Biochemist: What is the target, and where is the site?

Structural biologist: It is UPF0235 protein E6I75_10040 from a Chloroflexota bacterium, or possibly one domain of it. The site consists mainly of strands and adjoining loops.

Biochemist: The target sequence is MLRLAVLAHPAARVERVELLDDASLGVWVRARPVEGQANVAIERAIALALGLRSRQVRMVGGSTSRRKIVEIDLPSRAVLEDRLGTRPTT

The starting binder, a nanobody, is QVQLQESGGGLVQAGGSLRLSCAGSGRLSDSFSVAWFRQAPGKEREFVSSIFWDVGLTVYRDSVKGRFTIARDNAANAVYLQMNSLKPEDTAVYYCAARDLDTGKRYWGQGTQVTVSS

Structural biologist: Numbering runs sequentially along each chain, with no antibody scheme. All structures and effects on binding here are computed, not measured. Each round changes the template, meaning the best binder so far, and is compared with it.

Biochemist: If we change Ser31 to Gly in CDR1, does the binder hold on any differently?

Structural biologist: Not really; predicted binding is about the same. Serine and glycine both just graze the target's Arg67, so the hydroxyl seems to add little. Ser31 stays.

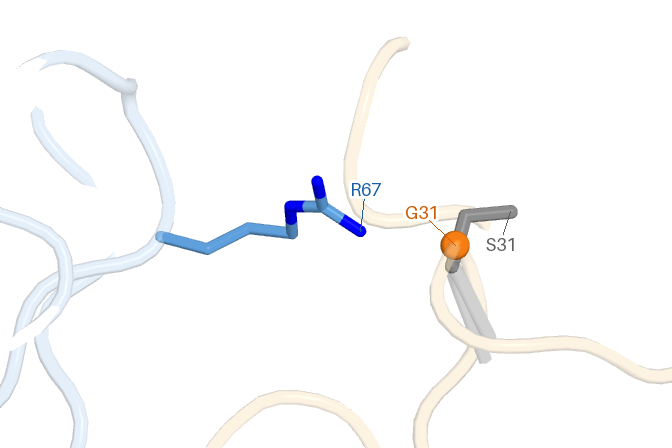
Ser31 to Gly near target Arg67, with the old side chain gray, the new one orange and target residues blue. These views use one predicted model apiece and draw its polar contacts as dashes; a bond that most other predictions lack is treated as absent in the text.

Biochemist: How would you describe the impact of Ser50 to Tyr in CDR2?

Structural biologist: Negative, most likely. Ser50 hydrogen-bonds to the backbone of the target's Asp22, whereas the variant has no dependable placement. A bulky ring probably cannot fit where that small hydroxyl does. We keep serine.

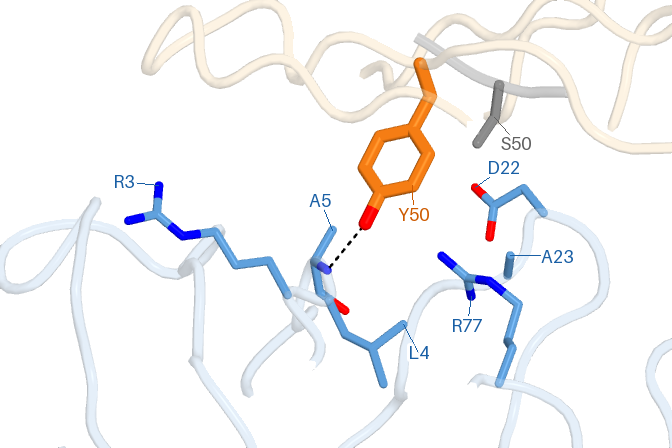
Ser50 to Tyr, with target residues including Ala5, Asp22 and Ala23.

Biochemist: Which direction does binding move with Leu101 to Tyr plus Asp102 to Pro, both in CDR3?

Structural biologist: Sharply upward, in the prediction. Leu101 lay against the target's Leu7 and Arg67; tyrosine lies against Leu7 and Arg66 and hydrogen-bonds to the Arg66 backbone. Proline gives up Asp102's salt bridge to Arg67 and only brushes Leu7. Meanwhile, the binder's Phe32 settles onto target Ala5, Val6 and Leu7. Better coverage of that nonpolar strand may outweigh the lost bridge, though neither change can be credited alone. The pair enters the template.

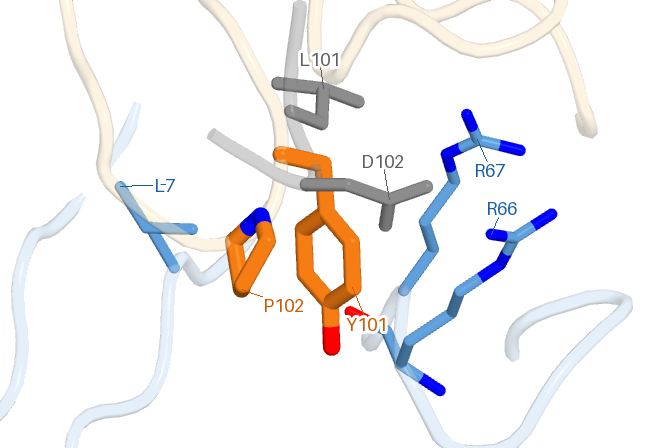
Leu101 to Tyr and Asp102 to Pro, with target Leu7, Arg66 and Arg67.

Biochemist: Is Asp54 to Ser in CDR2 worth making?

Structural biologist: Probably, yes; a gain in binding is predicted. Asp54 packs and forms a salt bridge with the target's Arg67, which serine hardly reaches. The contacts don't explain the gain, although a charge can cost more to strip of water than its pairing repays. Ser54 is carried forward.

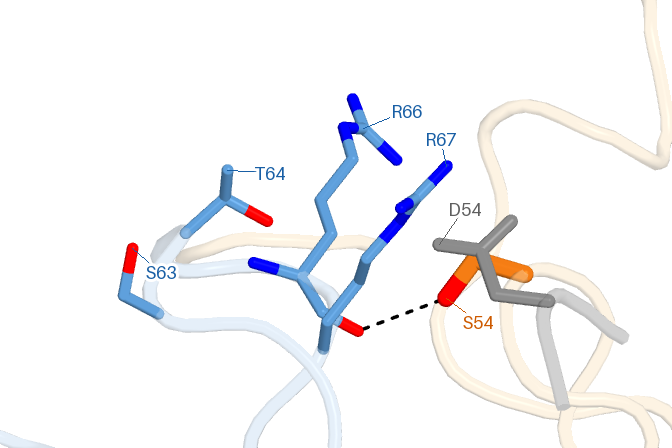
Asp54 to Ser, with target Ser63, Thr64, Arg66 and Arg67.

Biochemist: Is Phe32 to Leu in CDR1 bad news for binding?

Structural biologist: Yes, very bad news, according to the prediction. Phe32 covers the target's Ala5, Val6, Leu7 and Ser24, and with leucine the complex becomes uncertain. A broad ring probably spans this surface better than a smaller, branched side chain. Phe32 remains.

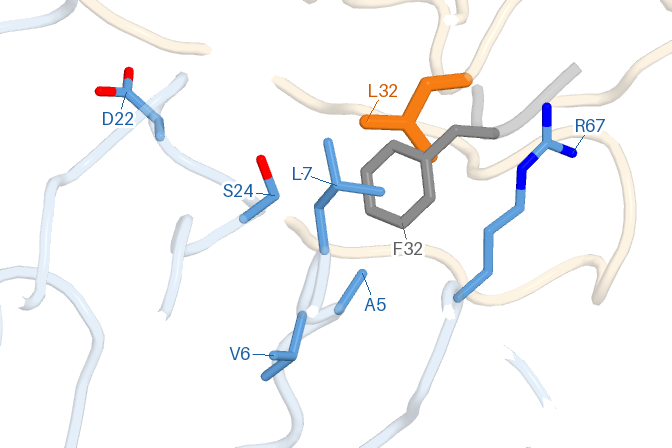
Phe32 to Leu, with target residues including Ala5, Val6, Leu7 and Ser24.

Biochemist: With Ser31 to Asp in CDR1 and Tyr101 to Val, does the binder's grip differ?

Structural biologist: Yes, it is predicted to lose much of its hold. Ser31 has no lasting contact in this template, while Tyr101 rests on target Leu7 and Arg66. The variant finds no clear position. Valine may be too short to replace the ring, but the added charge could matter too. Neither is kept.

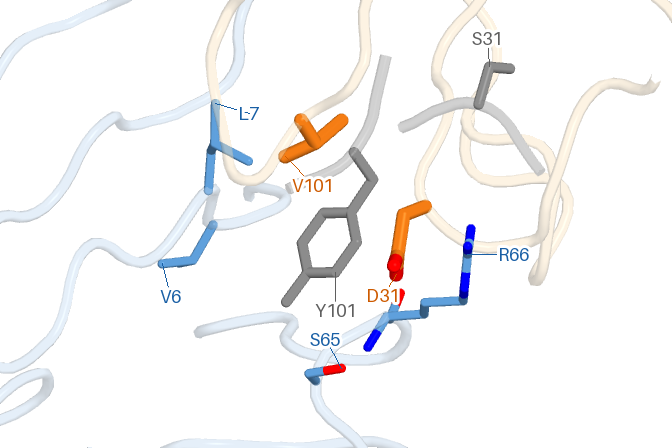
Ser31 to Asp and Tyr101 to Val, laid onto the template's pose, with target Val6, Leu7, Ser65 and Arg66.

Biochemist: What is the impact of Phe52 to Gly in CDR2?

Structural biologist: Strongly negative, most likely. Phe52 sits against the target's Ala5, Asp22 and Ser24, and without it no reliable arrangement emerges. Glycine presumably leaves a gap over these short side chains and loosens the loop. The template stands.

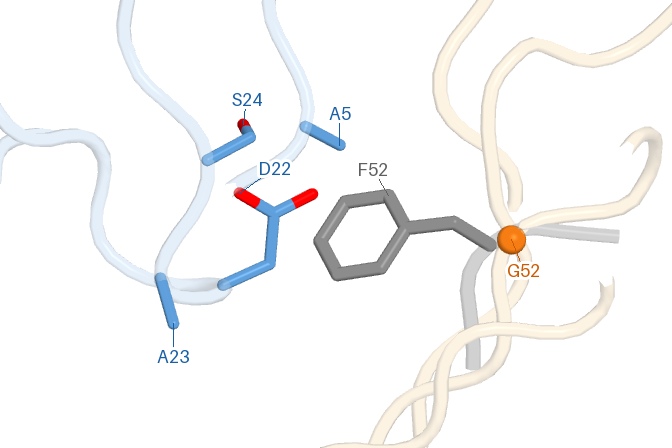
Phe52 to Gly, with target Ala5, Asp22, Ala23 and Ser24.

Biochemist: Which way does binding go with Asp30 to Tyr and Phe32 to Leu, both in CDR1?

Structural biologist: Far downward, as modelled. Asp30 has no persistent contact, and tyrosine only skims the target's Arg67. Leu32 meets Leu7 and Arg67 but misses Ala5, Val6 and Ser24, and the binder's Tyr101 comes off Arg66. Leu32 alone already fared badly, so it could account for the drop; Tyr30 does not rescue it. Both are dropped.

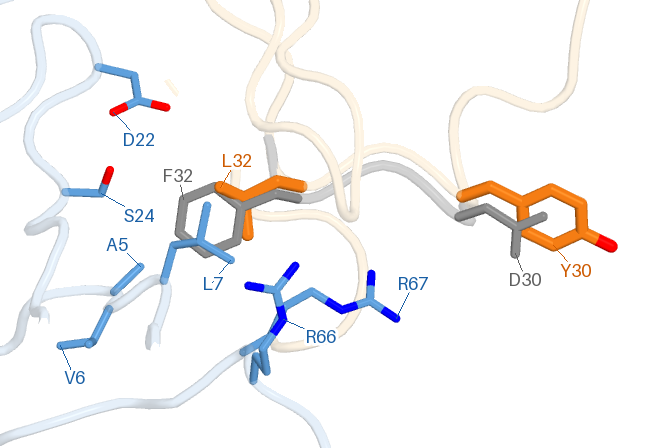
Asp30 to Tyr and Phe32 to Leu, with target residues including Ala5, Leu7, Arg66 and Arg67.

Biochemist: Is it worth combining Phe32 to Met with Val55 to Glu in CDR2?

Structural biologist: Probably not; binding is predicted to fall steeply. The template has Phe32 on the target's nonpolar strand and Val55 against its Arg67 and Ile69, but the variant's placement is unresolved. Methionine lacks the flat ring, and glutamate would bring a charge beside Ile69. Either could be responsible, and neither is adopted.

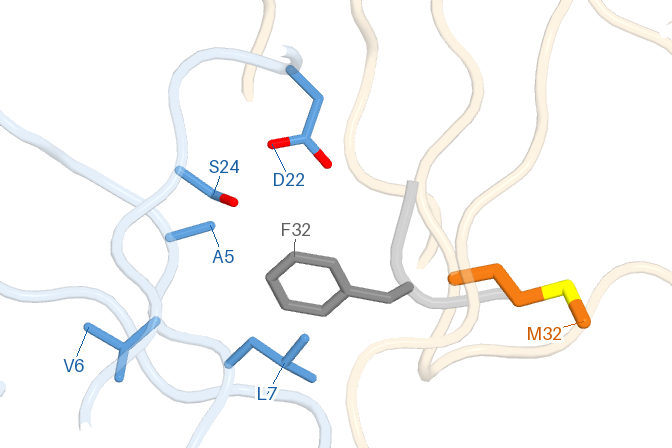
Phe32 to Met, laid onto the template's pose, with target Ala5, Val6, Leu7, Asp22 and Ser24.

Biochemist: Does Asp30 to Ser spell trouble for binding?

Structural biologist: Yes, serious trouble is predicted. The variant has no trustworthy docking position, even though Asp30 makes no regular contact with the target. Contacts offer no explanation; the aspartate might shape CDR1 or favor nearby positive charge. We retain it.

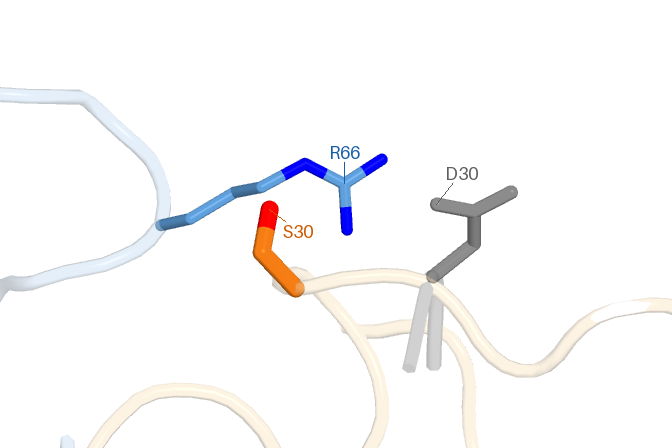
Asp30 to Ser, laid onto the template's pose, with target Arg66.

Biochemist: If we swap in Phe52 to Arg and Leu57 to Asp in CDR2, does the hold change?

Structural biologist: Yes, the modelled hold is far weaker. Phe52 and Leu57 both lie on the target's Ala5, with Leu57 also reaching Arg3 and Leu4. The variant cannot be placed with confidence. Putting charges on this largely nonpolar patch is probably costly, though their effects can't be separated. The template is unchanged.

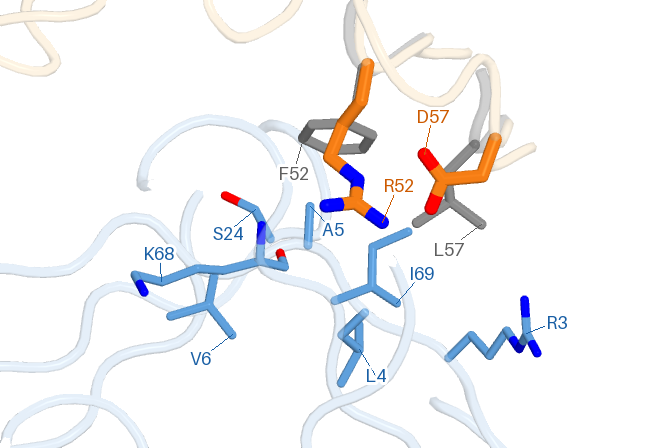
Phe52 to Arg and Leu57 to Asp, laid onto the template's pose, with target residues including Arg3, Leu4, Ala5 and Ser24.

Biochemist: How would you describe the effect of Arg99 to Tyr in CDR3?

Structural biologist: Very negative, most likely. Arg99 leans on the target's Leu20 and forms salt bridges with Asp21 and Asp22. Tyrosine keeps Leu20 and adds Leu7 but cannot pair with the acids. This loop apparently needs positive charge more than extra packing, so Arg99 stays.

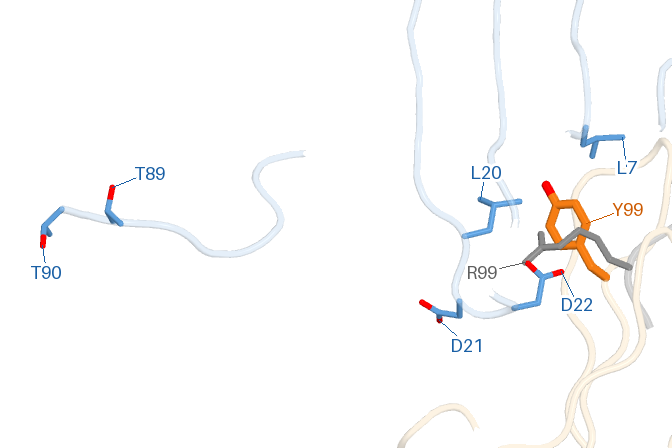
Arg99 to Tyr, with target residues including Leu7, Leu20, Asp21 and Asp22.

Biochemist: Where does binding move with Ser29 to Pro in CDR1 and Gly104 to Val in CDR3?

Structural biologist: Steeply downward, by the prediction. Ser29 has no consistent contact and Gly104 only brushes target Leu7, yet the variant has no convincing fit. Those contacts explain little. Both changes restrict the backbone, so either might distort its loop. Neither goes forward.

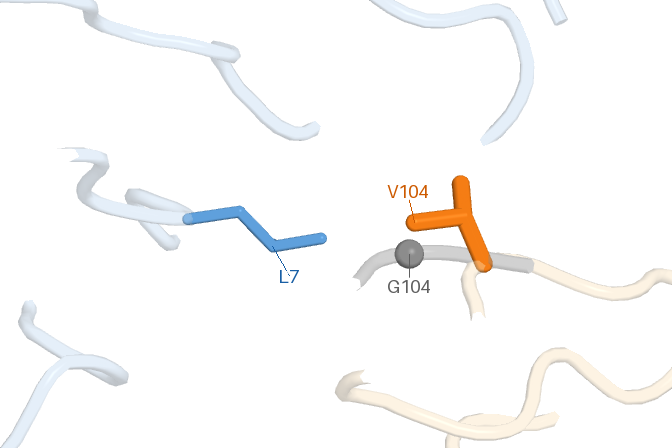
Gly104 to Val, with target Leu7.

Biochemist: Would Tyr101 to Glu be worthwhile?

Structural biologist: Probably not; a large loss of binding is expected. Tyrosine's packing on target Leu7 and Arg66 gives way to an uncertain complex. Glutamate might seem a natural partner for arginine, but it offers little nonpolar surface for Leu7. Tyr101 is retained.

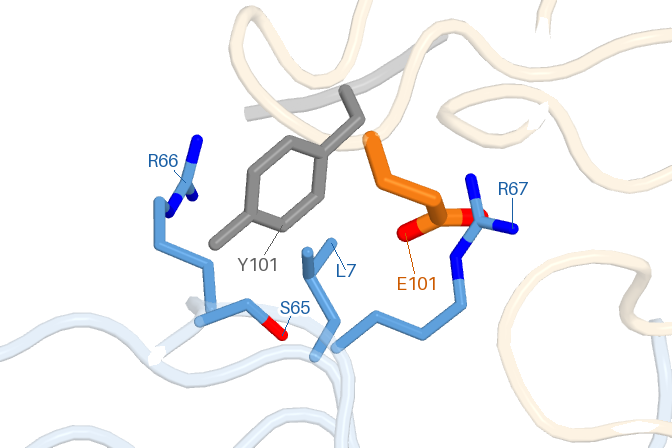
Tyr101 to Glu, with target Leu7, Ser65, Arg66 and Arg67.

Biochemist: Is taking Tyr101 back to Leu bad news?

Structural biologist: Yes, predicted binding is far worse. Leucine reached target Leu7 in the starting binder, but alongside Pro102 and Ser54 it yields no secure placement. Being nonpolar seems insufficient here; the template probably relies on the ring lying against both Leu7 and Arg66. Tyrosine stays.

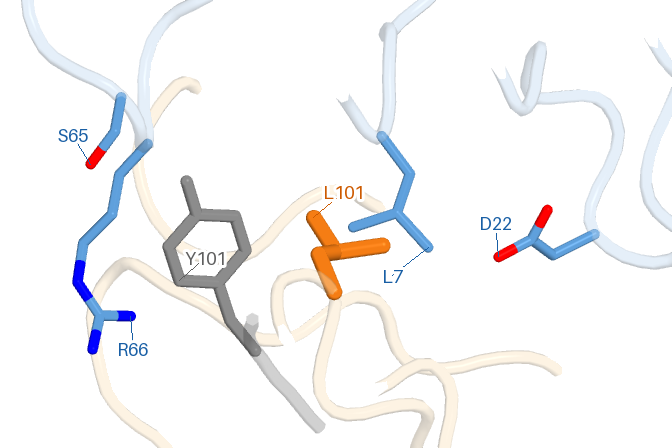
Tyr101 to Leu, laid onto the template's pose, with target Leu7, Asp22, Ser65 and Arg66.

Biochemist: Does the binder hold on differently with Pro102 to Tyr?

Structural biologist: Yes, it is expected to hold far less well. Proline lightly touches the target's Leu7 and His9, while tyrosine makes no sustained contact. So small a loss hardly explains the result, which suggests proline's rigidity may help position the neighboring Tyr101. We keep Pro102.

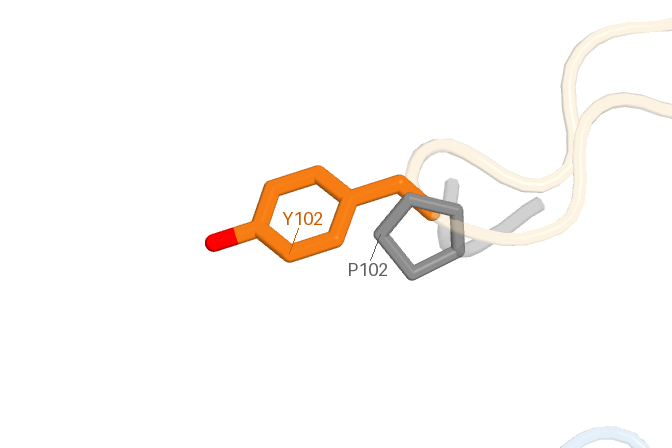
Pro102 to Tyr, with no target residue close enough to be drawn.

Biochemist: What impact does Arg106 to Ser in CDR3 have?

Structural biologist: Negative, most likely. Arg106 forms a salt bridge with the target's Asp21, which the short, neutral serine scarcely reaches. The predicted loss is milder than at Arg99, suggesting a supporting role at the acidic loop. Arg106 remains.

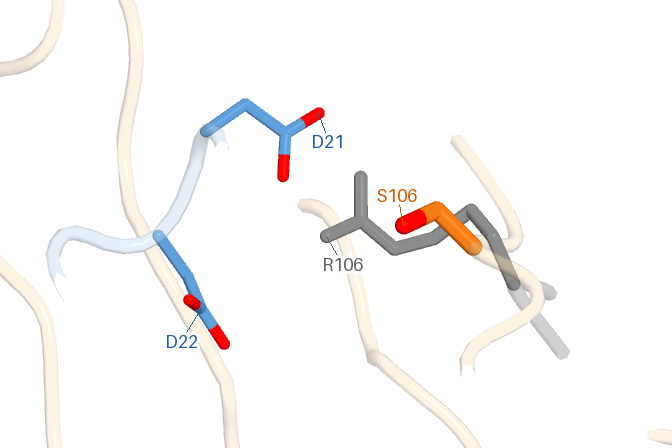
Arg106 to Ser, with target Asp21 and Asp22.

Biochemist: Which direction does binding take with Val55 to Leu?

Structural biologist: Upward, the prediction says. Valine rests against the target's Arg67 and Ile69; leucine keeps those and extends to Ala5 and Lys68. The longer nonpolar side chain probably fills the space across these strands more fully. Leu55 joins the template.

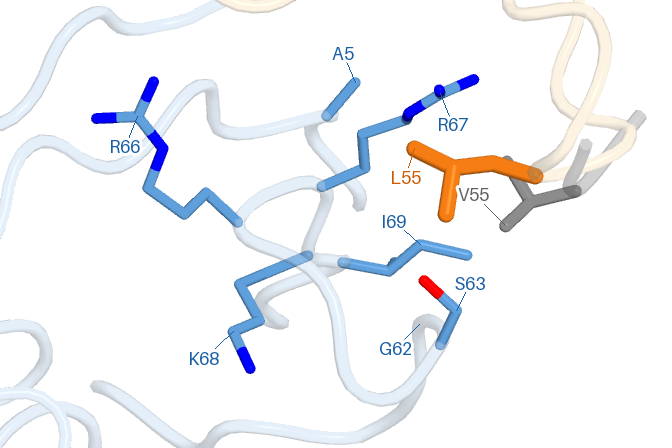
Val55 to Leu, with target residues including Ala5, Arg67, Lys68 and Ile69.

Biochemist: And is Phe52 to Tyr worth it?

Structural biologist: Probably not; binding is predicted to fall. Tyrosine preserves the packing on target Ala5, Asp22 and Ser24 and adds hydrogen bonds to Asp22, including its backbone. The binder's Arg106 gains a salt bridge to Asp22, while its Ser50 stops packing there. These contacts don't readily explain a loss, though accommodating the hydroxyl may disturb the local fit. Phe52 stays.

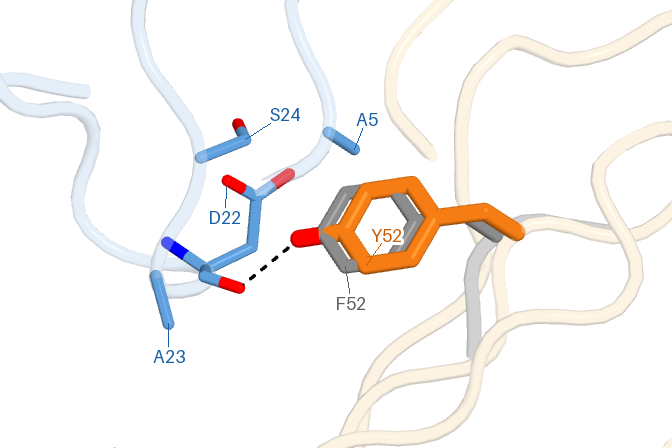
Phe52 to Tyr, with target Ala5, Asp22, Ala23 and Ser24.

Biochemist: Which design comes out best overall?

Structural biologist: The one carrying Asp54 to Ser, Val55 to Leu, Leu101 to Tyr and Asp102 to Pro. It is predicted to bind far better than the start, with a confidently modelled interface.

Its sequence is QVQLQESGGGLVQAGGSLRLSCAGSGRLSDSFSVAWFRQAPGKEREFVSSIFWSLGLTVYRDSVKGRFTIARDNAANAVYLQMNSLKPEDTAVYYCAARDYPTGKRYWGQGTQVTVSS

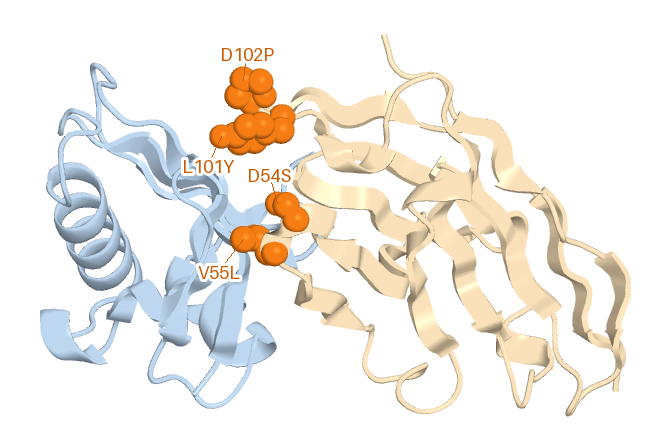
The whole final complex, with the target pale blue, the binder pale orange and side chains that differ from the start as orange spheres.

Biochemist: So what does this target want from a binder?

Structural biologist: The predictions favor aromatic and nonpolar cover for the target's strand from Ala5 to Leu7 and its surroundings. On the binder, that means phenylalanine at 32 and 52, tyrosine at 101 with proline beside it, and leucine at 55 reaching toward target Ile69. Leu57 and the framework's Phe37 and Phe47 add packing, though none was tested alone.

At the target's Asp21 and Asp22, the predictions favor positive charge from the binder's Arg99 and Arg106, with a small Ser50 bonding to the backbone. Near target Arg67, they prefer neutral serine to aspartate at binder position 54; in the final model that serine hydrogen-bonds to the arginine.

They argue against replacing those rings with smaller or charged side chains, adding bulk at 50 or a hydroxyl at 52, and assuming that a residue with little contact, such as Asp30 or Pro102, is free to change. An extra salt bridge or hydrogen bond does not by itself mean better predicted binding.